# Fitting a minibinder to phosphopantetheine adenylyltransferase

This site poses a problem of mixed chemistry: a binder must cover exposed hydrophobic side chains while satisfying the charges and backbone groups around them, which otherwise pair with water. The target is phosphopantetheine adenylyltransferase from Tropheryma whipplei, and the binder is a helical protein of 69 residues.

Target sequence: MSNRIAVVPGTFDPVTRGHMDILTRTSRIFNTLYVLVANNPDKTPLLPMHDRVDLVGQALEEYGFPRSEPKCDSESDRNGPIVKIHRFEKGLLVDCCKQLGATVIVRGLISADAHREASMAYANRNMSGIETVFILPDPPLSVVSSSMVRQLIALGGDISPYVPACVTRFFGTHSG

Starting binder: SLKARAVRLLRENGFNDQAEQMDTGDEDDAQEVFESFFRTYLAPGGKEPTDIEIFRAIMEFVQAQFLDN

At the start, the binder's fourth helix makes most of the contacts, running from target A123 and M127 past L92 to the loop at T11. Each step mutates the current lead, meaning the best binder so far. All structures and changes in binding come from computation, not measurement.

## Step 1: I52R+F66N

Q: Binder I52 has no lasting target contact, while F66 lies against target R116, E117 and M120. If I52R+F66N were built, would it outbind the starting design?

A: Probably not; it is predicted to fall short. N66 hydrogen-bonds to target R116 and E117, but binder M59 loses touch with target M120. This pair alone cannot show which mutation is responsible.

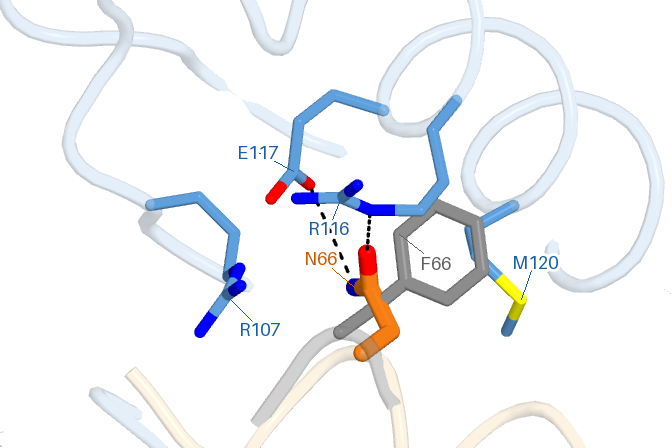
F66N, with the old side chain gray, the new one orange, and target R107, R116, E117 and M120 blue. Throughout, dashed lines are the polar contacts of just the one model drawn; the discussion ignores those that don't recur across predictions.

## Step 2: F66N

Q: Besides its ring contacts, binder F66 has a backbone hydrogen bond to target R107. Does F66N alone push affinity up or down?

A: Down, by prediction, so the starting design stays. N66 keeps that bond and adds one to target R116, but no longer rests against E117. In this pose, a small amide probably cannot replace the surface the ring buries.

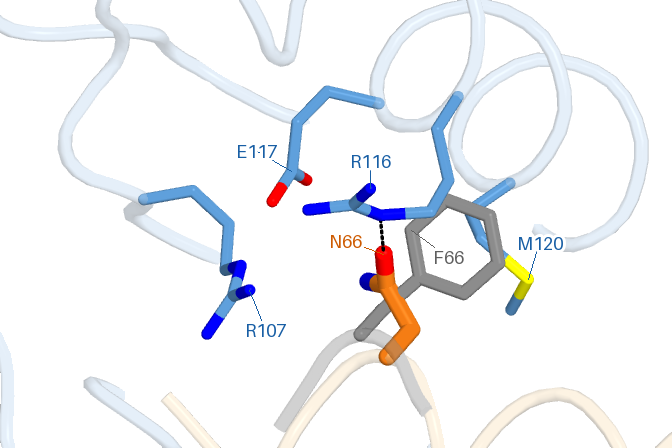
F66N beside target R107, R116, E117 and M120.

## Step 3: R56K

Q: Binder R56 leans on target L92 and forms a salt bridge with D95. Where does R56K stand relative to the current lead?

A: Behind it in predicted binding. Lysine still touches target L92 but loses the salt bridge, and binder F55 parts from target A123. Arginine's reach and forked tip seem to matter beyond its charge.

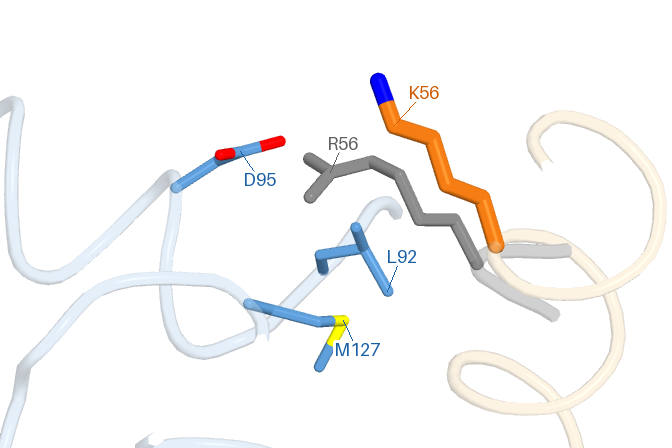
R56K with target L92, D95 and M127.

## Step 4: T50V+F66N

Q: Binder T50 has no regular target partner, and F66 covers target R116, E117 and M120. Would T50V+F66N bind more weakly than the current lead, or more strongly?

A: Far more strongly, the prediction says, and both mutations carry forward. V50 has no partner either, and N66 keeps only its backbone bond to target R107. Elsewhere, binder L2 and K3 engage the target's P41–D42 loop, while binder G14 and F15 release target S119.

Since F66N alone is unfavorable, the gain points to T50V, at least alongside N66. Valine may change how helix 4 settles within the binder.

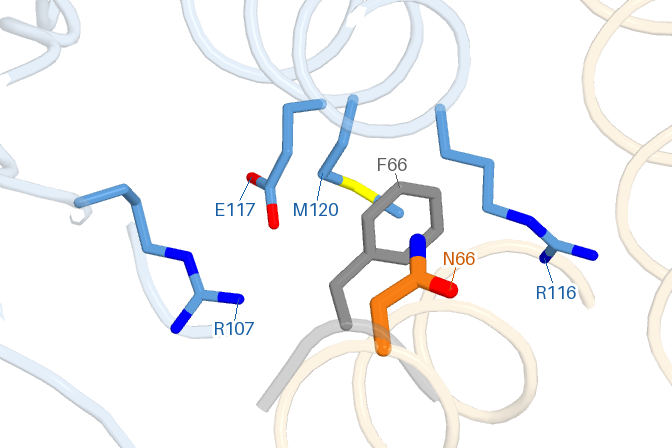
F66N among target R107, R116, E117 and M120.

## Step 5: Q18L

Q: Binder Q18, in helix 2, makes no persistent target contact. What is your call on Q18L: keep, cut or indifferent?

A: Indifferent; predicted binding is flat, and a tie leaves the current lead in place. Binder Q63 gains contact with target F88, but the leucine finds no target surface to cover.

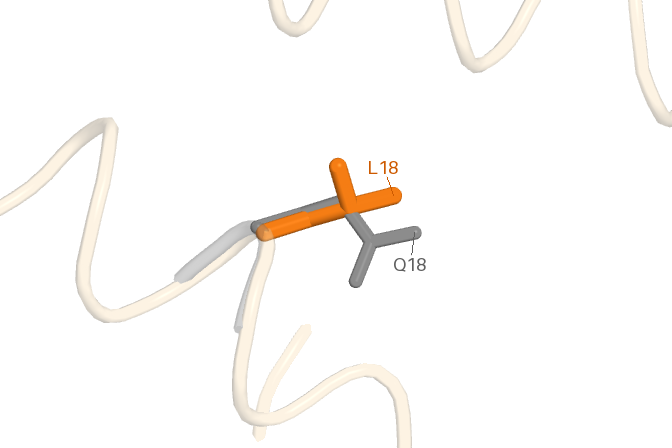
Q18L, with no target residue near enough to draw.

## Step 6: N69S

Q: The binder's terminal N69 bonds backbone to backbone with target S146. If N69S were built, would it beat the current lead?

A: Probably not; they are predicted to be even. Serine only grazes target S145, S146 and S147, suggesting that the terminal bond contributes little.

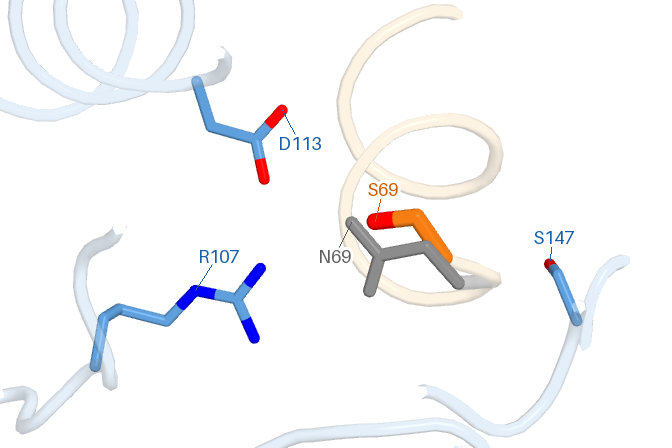
N69S near target R107, D113 and S147.

## Step 7: Y41W+F55L

Q: Binder Y41, in helix 3, lacks a firm target contact, while F55 rests on target A123 and M127. Does Y41W+F55L move affinity up or down?

A: Neither way, as modelled. W41 brushes target N126, and L55 only skims M127. Among other shifts, binder I52 now meets target M127, perhaps compensating for the lost ring.

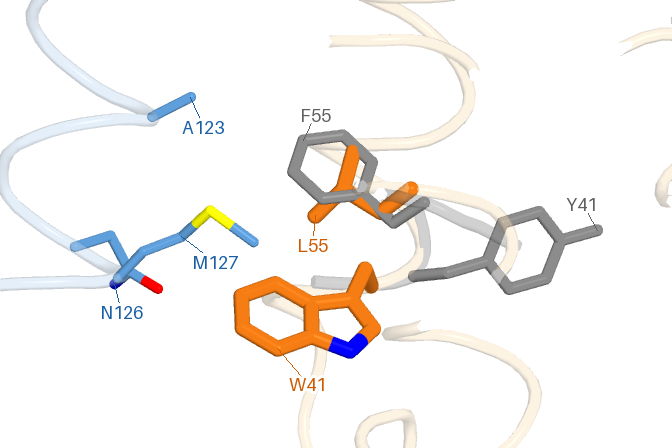
F55L and Y41W with target A123, N126 and M127.

## Step 8: K3E

Q: Binder K3, in helix 1, hydrogen-bonds through its backbone to target D42. Where does K3E stand against the current lead?

A: Level in predicted binding. Glutamate brings a like charge near target D42, yet the bond survives, presumably because it needs only the main chain.

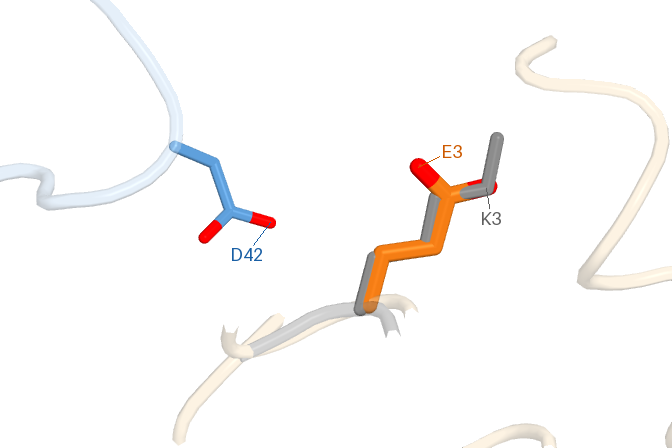
K3E beside target D42.

## Step 9: K3L+A64S

Q: Binder K3 holds target D42 through its own backbone, and binder A64 sits against target N40. Would K3L+A64S bind more weakly or more strongly?

A: Probably neither; the predictions are roughly equal. L3 keeps the backbone bond, and binder S64, Q65 and D68 gain hydrogen bonds to target N40. These may merely replace bonds to water.

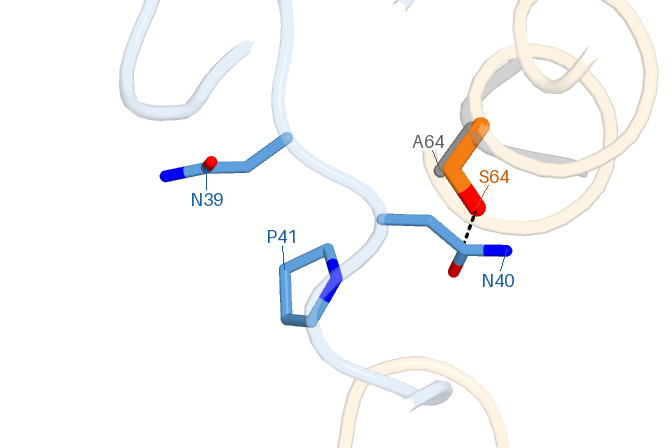
A64S with target N39, N40 and P41.

## Step 10: Q18L+V50T

Q: Neither binder Q18 nor V50 touches the target consistently. Keep, cut or indifferent on Q18L+V50T?

A: Cut; predicted binding worsens sharply. The new residues also lack target partners, but the pose shifts: binder L2 and K3 leave the target's P41–D42 loop, while binder F15, D17 and F37 find new contacts. Q18L alone is neutral, so V50T is the likely cause, supporting an indirect role for valine in setting the pose.

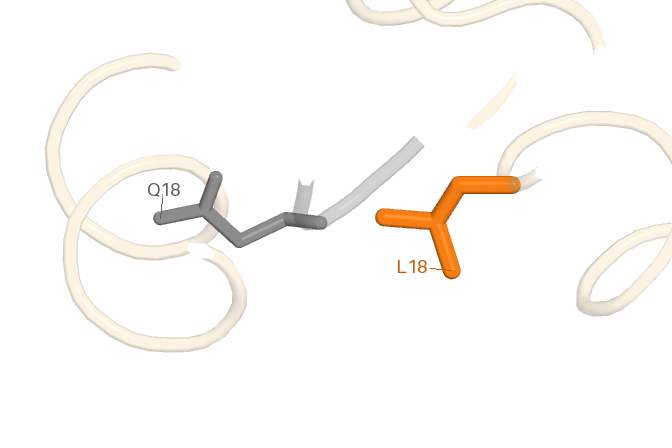
Q18L, with the old binder laid onto the new pose and no target residue close enough to draw.

## Step 11: D51L

Q: Binder D51, early in helix 4, has no stable target contact. If D51L were built, would it outbind the current lead?

A: Most likely, yes; it is predicted to bind better and becomes the current lead. L51 has no target partner either. Binder Q65 gains a hydrogen bond to target N40, but that also appears in tied variants, so the contacts do not explain the gain. Leucine may stabilize the helix.

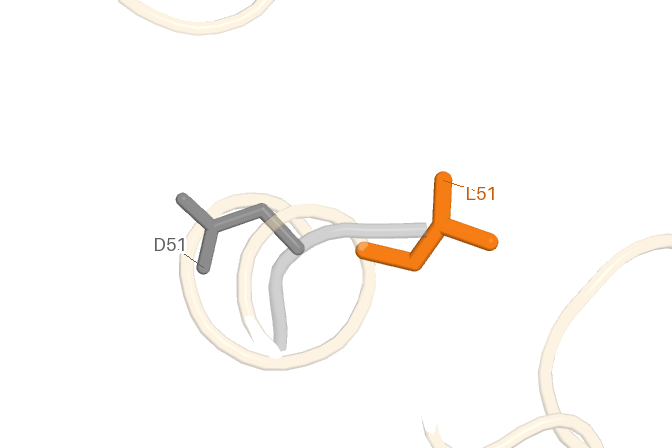
D51L, with no target residue within drawing distance.

## Step 12: F34Y+N69R

Q: Binder F34, in helix 3, covers target S119, M120 and A123, while binder N69 now only grazes target S145 and S146. Does F34Y+N69R push affinity up or down?

A: Down, in the prediction. Y34 keeps the ring contacts and bonds to the backbone of target S119. R69 forms a salt bridge with target D113 but approaches the positive R116. Charge repulsion or the cost of burying a hydroxyl could be responsible; neither mutation is tested alone.

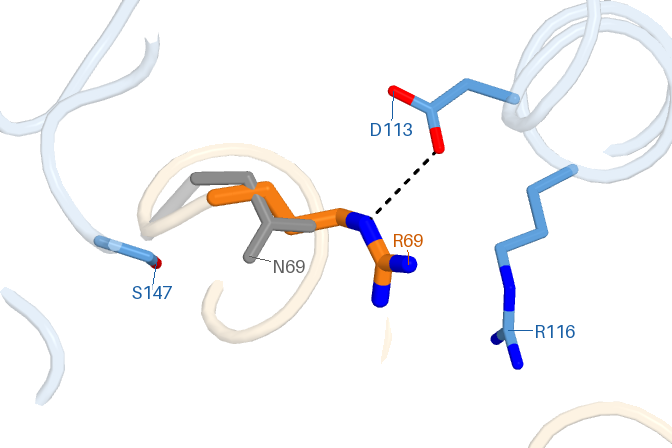
N69R with target D113, R116 and S147.

## Step 13: Q65K

Q: Binder Q65, in helix 4, hydrogen-bonds to target N40. Where does Q65K stand relative to the current lead?

A: Level, as computed. Lysine hardly reaches target N40, so that bond appears dispensable.

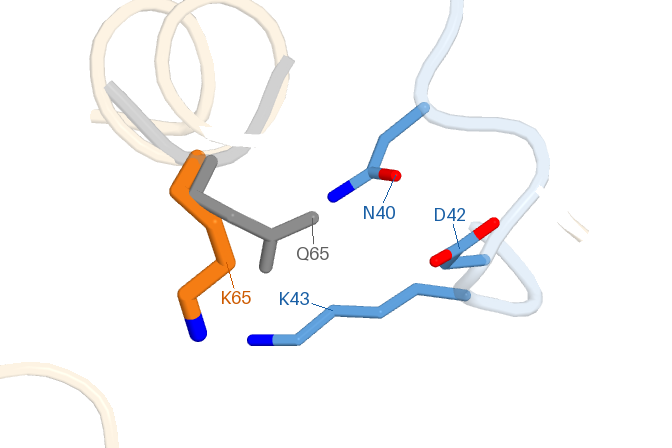
Q65K near target N40, D42 and K43.

## Step 14: K3M

Q: Binder K3 still offers its backbone to target D42. Would K3M weaken or strengthen binding?

A: Probably neither; predicted binding is about equal. Methionine preserves the bond, as glutamate and leucine do, again suggesting that the side chain matters little.

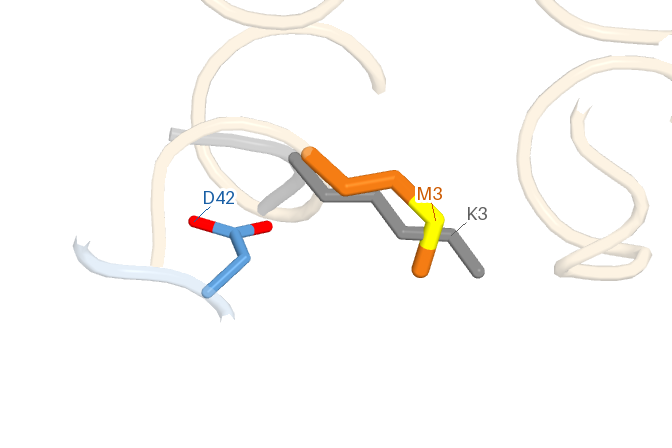
K3M beside target D42.

## Step 15: N69Q

Q: Binder N69 lightly brushes target S145 and S146. Your call on N69Q: keep, cut or indifferent?

A: Indifferent; modelled binding is flat. Q69 makes main-chain hydrogen bonds with target S146 and S147, but pinning a flexible chain end may cost as much as it returns.

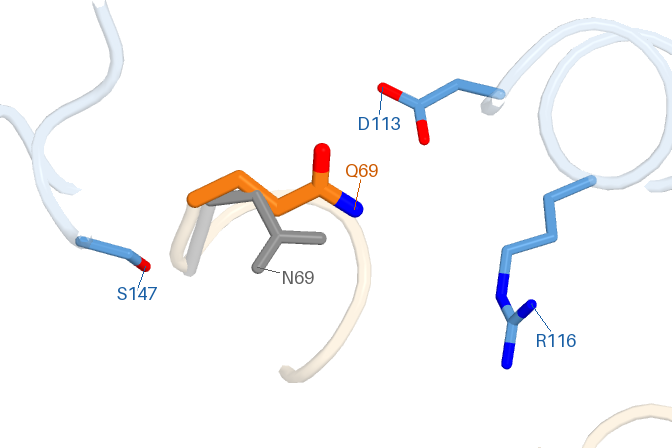
N69Q near target D113, R116 and S147.

## Step 16: E35D

Q: Binder E35, in helix 3, lies against target H115 and S119 and hydrogen-bonds to both. If built, would E35D beat the current lead?

A: Probably not; they are expected to be even. The shorter aspartate loses the packing but keeps both bonds, which may be the more useful part.

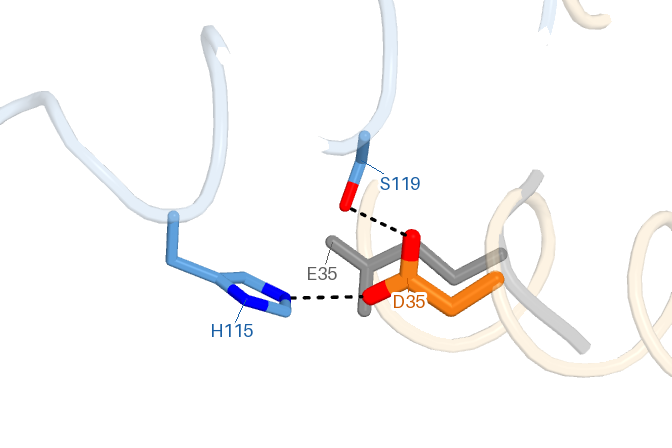
E35D with target H115 and S119.

## Step 17: Q21K

Q: Binder Q21, in helix 2, has no regular partner on the target. Does Q21K send affinity up or down?

A: Neither, it seems from the prediction. Lysine finds no partner either, and a salt bridge gained between binder D68 and target R150 brings no evident benefit.

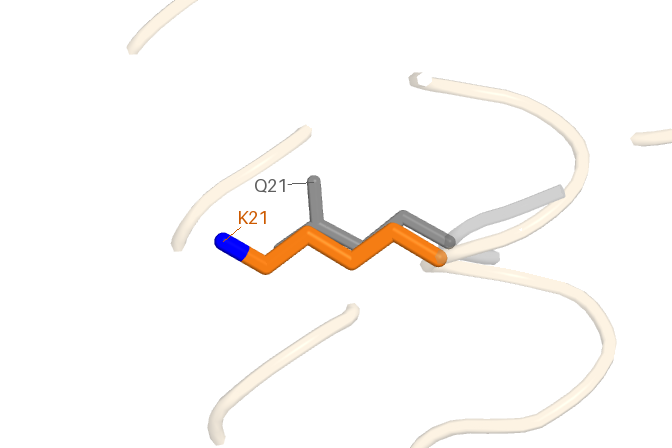
Q21K, with no target residue close enough to show.

## Step 18: M59F+N66Q

Q: Binder M59 nestles among target L92, M120, A123, N124 and M127, while the backbone of binder N66 bonds to target R107. Where does M59F+N66Q stand against the current lead?

A: Level in predicted binding. F59 keeps the same neighbors, and Q66 reaches target R116, E117 and M120. However, binder F34 and V62 lose target M120, so gains and losses may cancel.

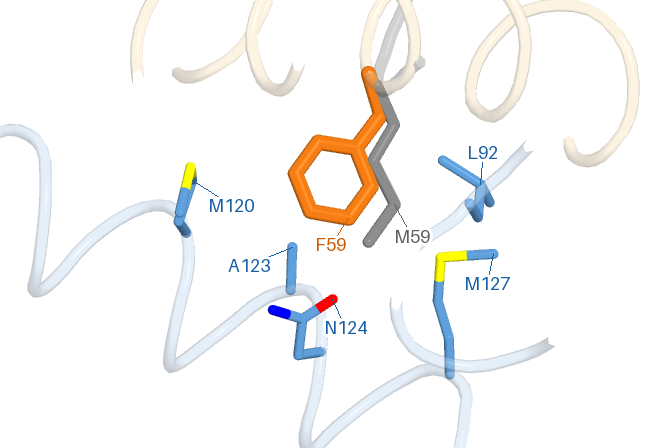
M59F among target L92, M120, A123, N124 and M127.

## The resulting design: T50V+D51L+F66N

The best design overall comes from step 11. It is predicted to bind far better than the start, with a confidently modelled interface.

Final binder: SLKARAVRLLRENGFNDQAEQMDTGDEDDAQEVFESFFRTYLAPGGKEPVLIEIFRAIMEFVQAQNLDN

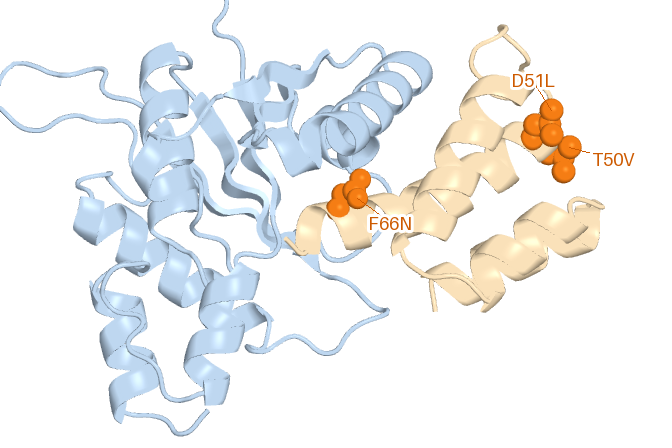
The whole final complex, with the target pale blue, the binder pale orange and side chains that differ from the start as orange spheres.

## What this target wants

The predictions favor a hydrophobic center, with binder F34, F38, F55, M59 and V62 covering the target helix from S119 to M127. Leucine at 55 and phenylalanine at 59 appear tolerated, though each is seen only with a second mutation.

Around that center, they favor arginine at binder position 56 to reach target D95. Binder E60 and Q63 bond to the target's G91–L93 backbone, while binder L67 and D68 hold target T11; none of these is varied. Either acidic residue serves at binder position 35, and position 3 accepts diverse side chains.

Away from direct contact, the predictions favor hydrophobic residues early in helix 4: valine at 50 above all, then leucine at 51. N66 travels with V50 but shows no benefit of its own.

They disfavor threonine at 50, lysine at 56, F66N without V50, and the pair F34Y+N69R. Extra hydrogen bonds to target N40 or from the binder's last residue offer no reliable gain in predicted binding.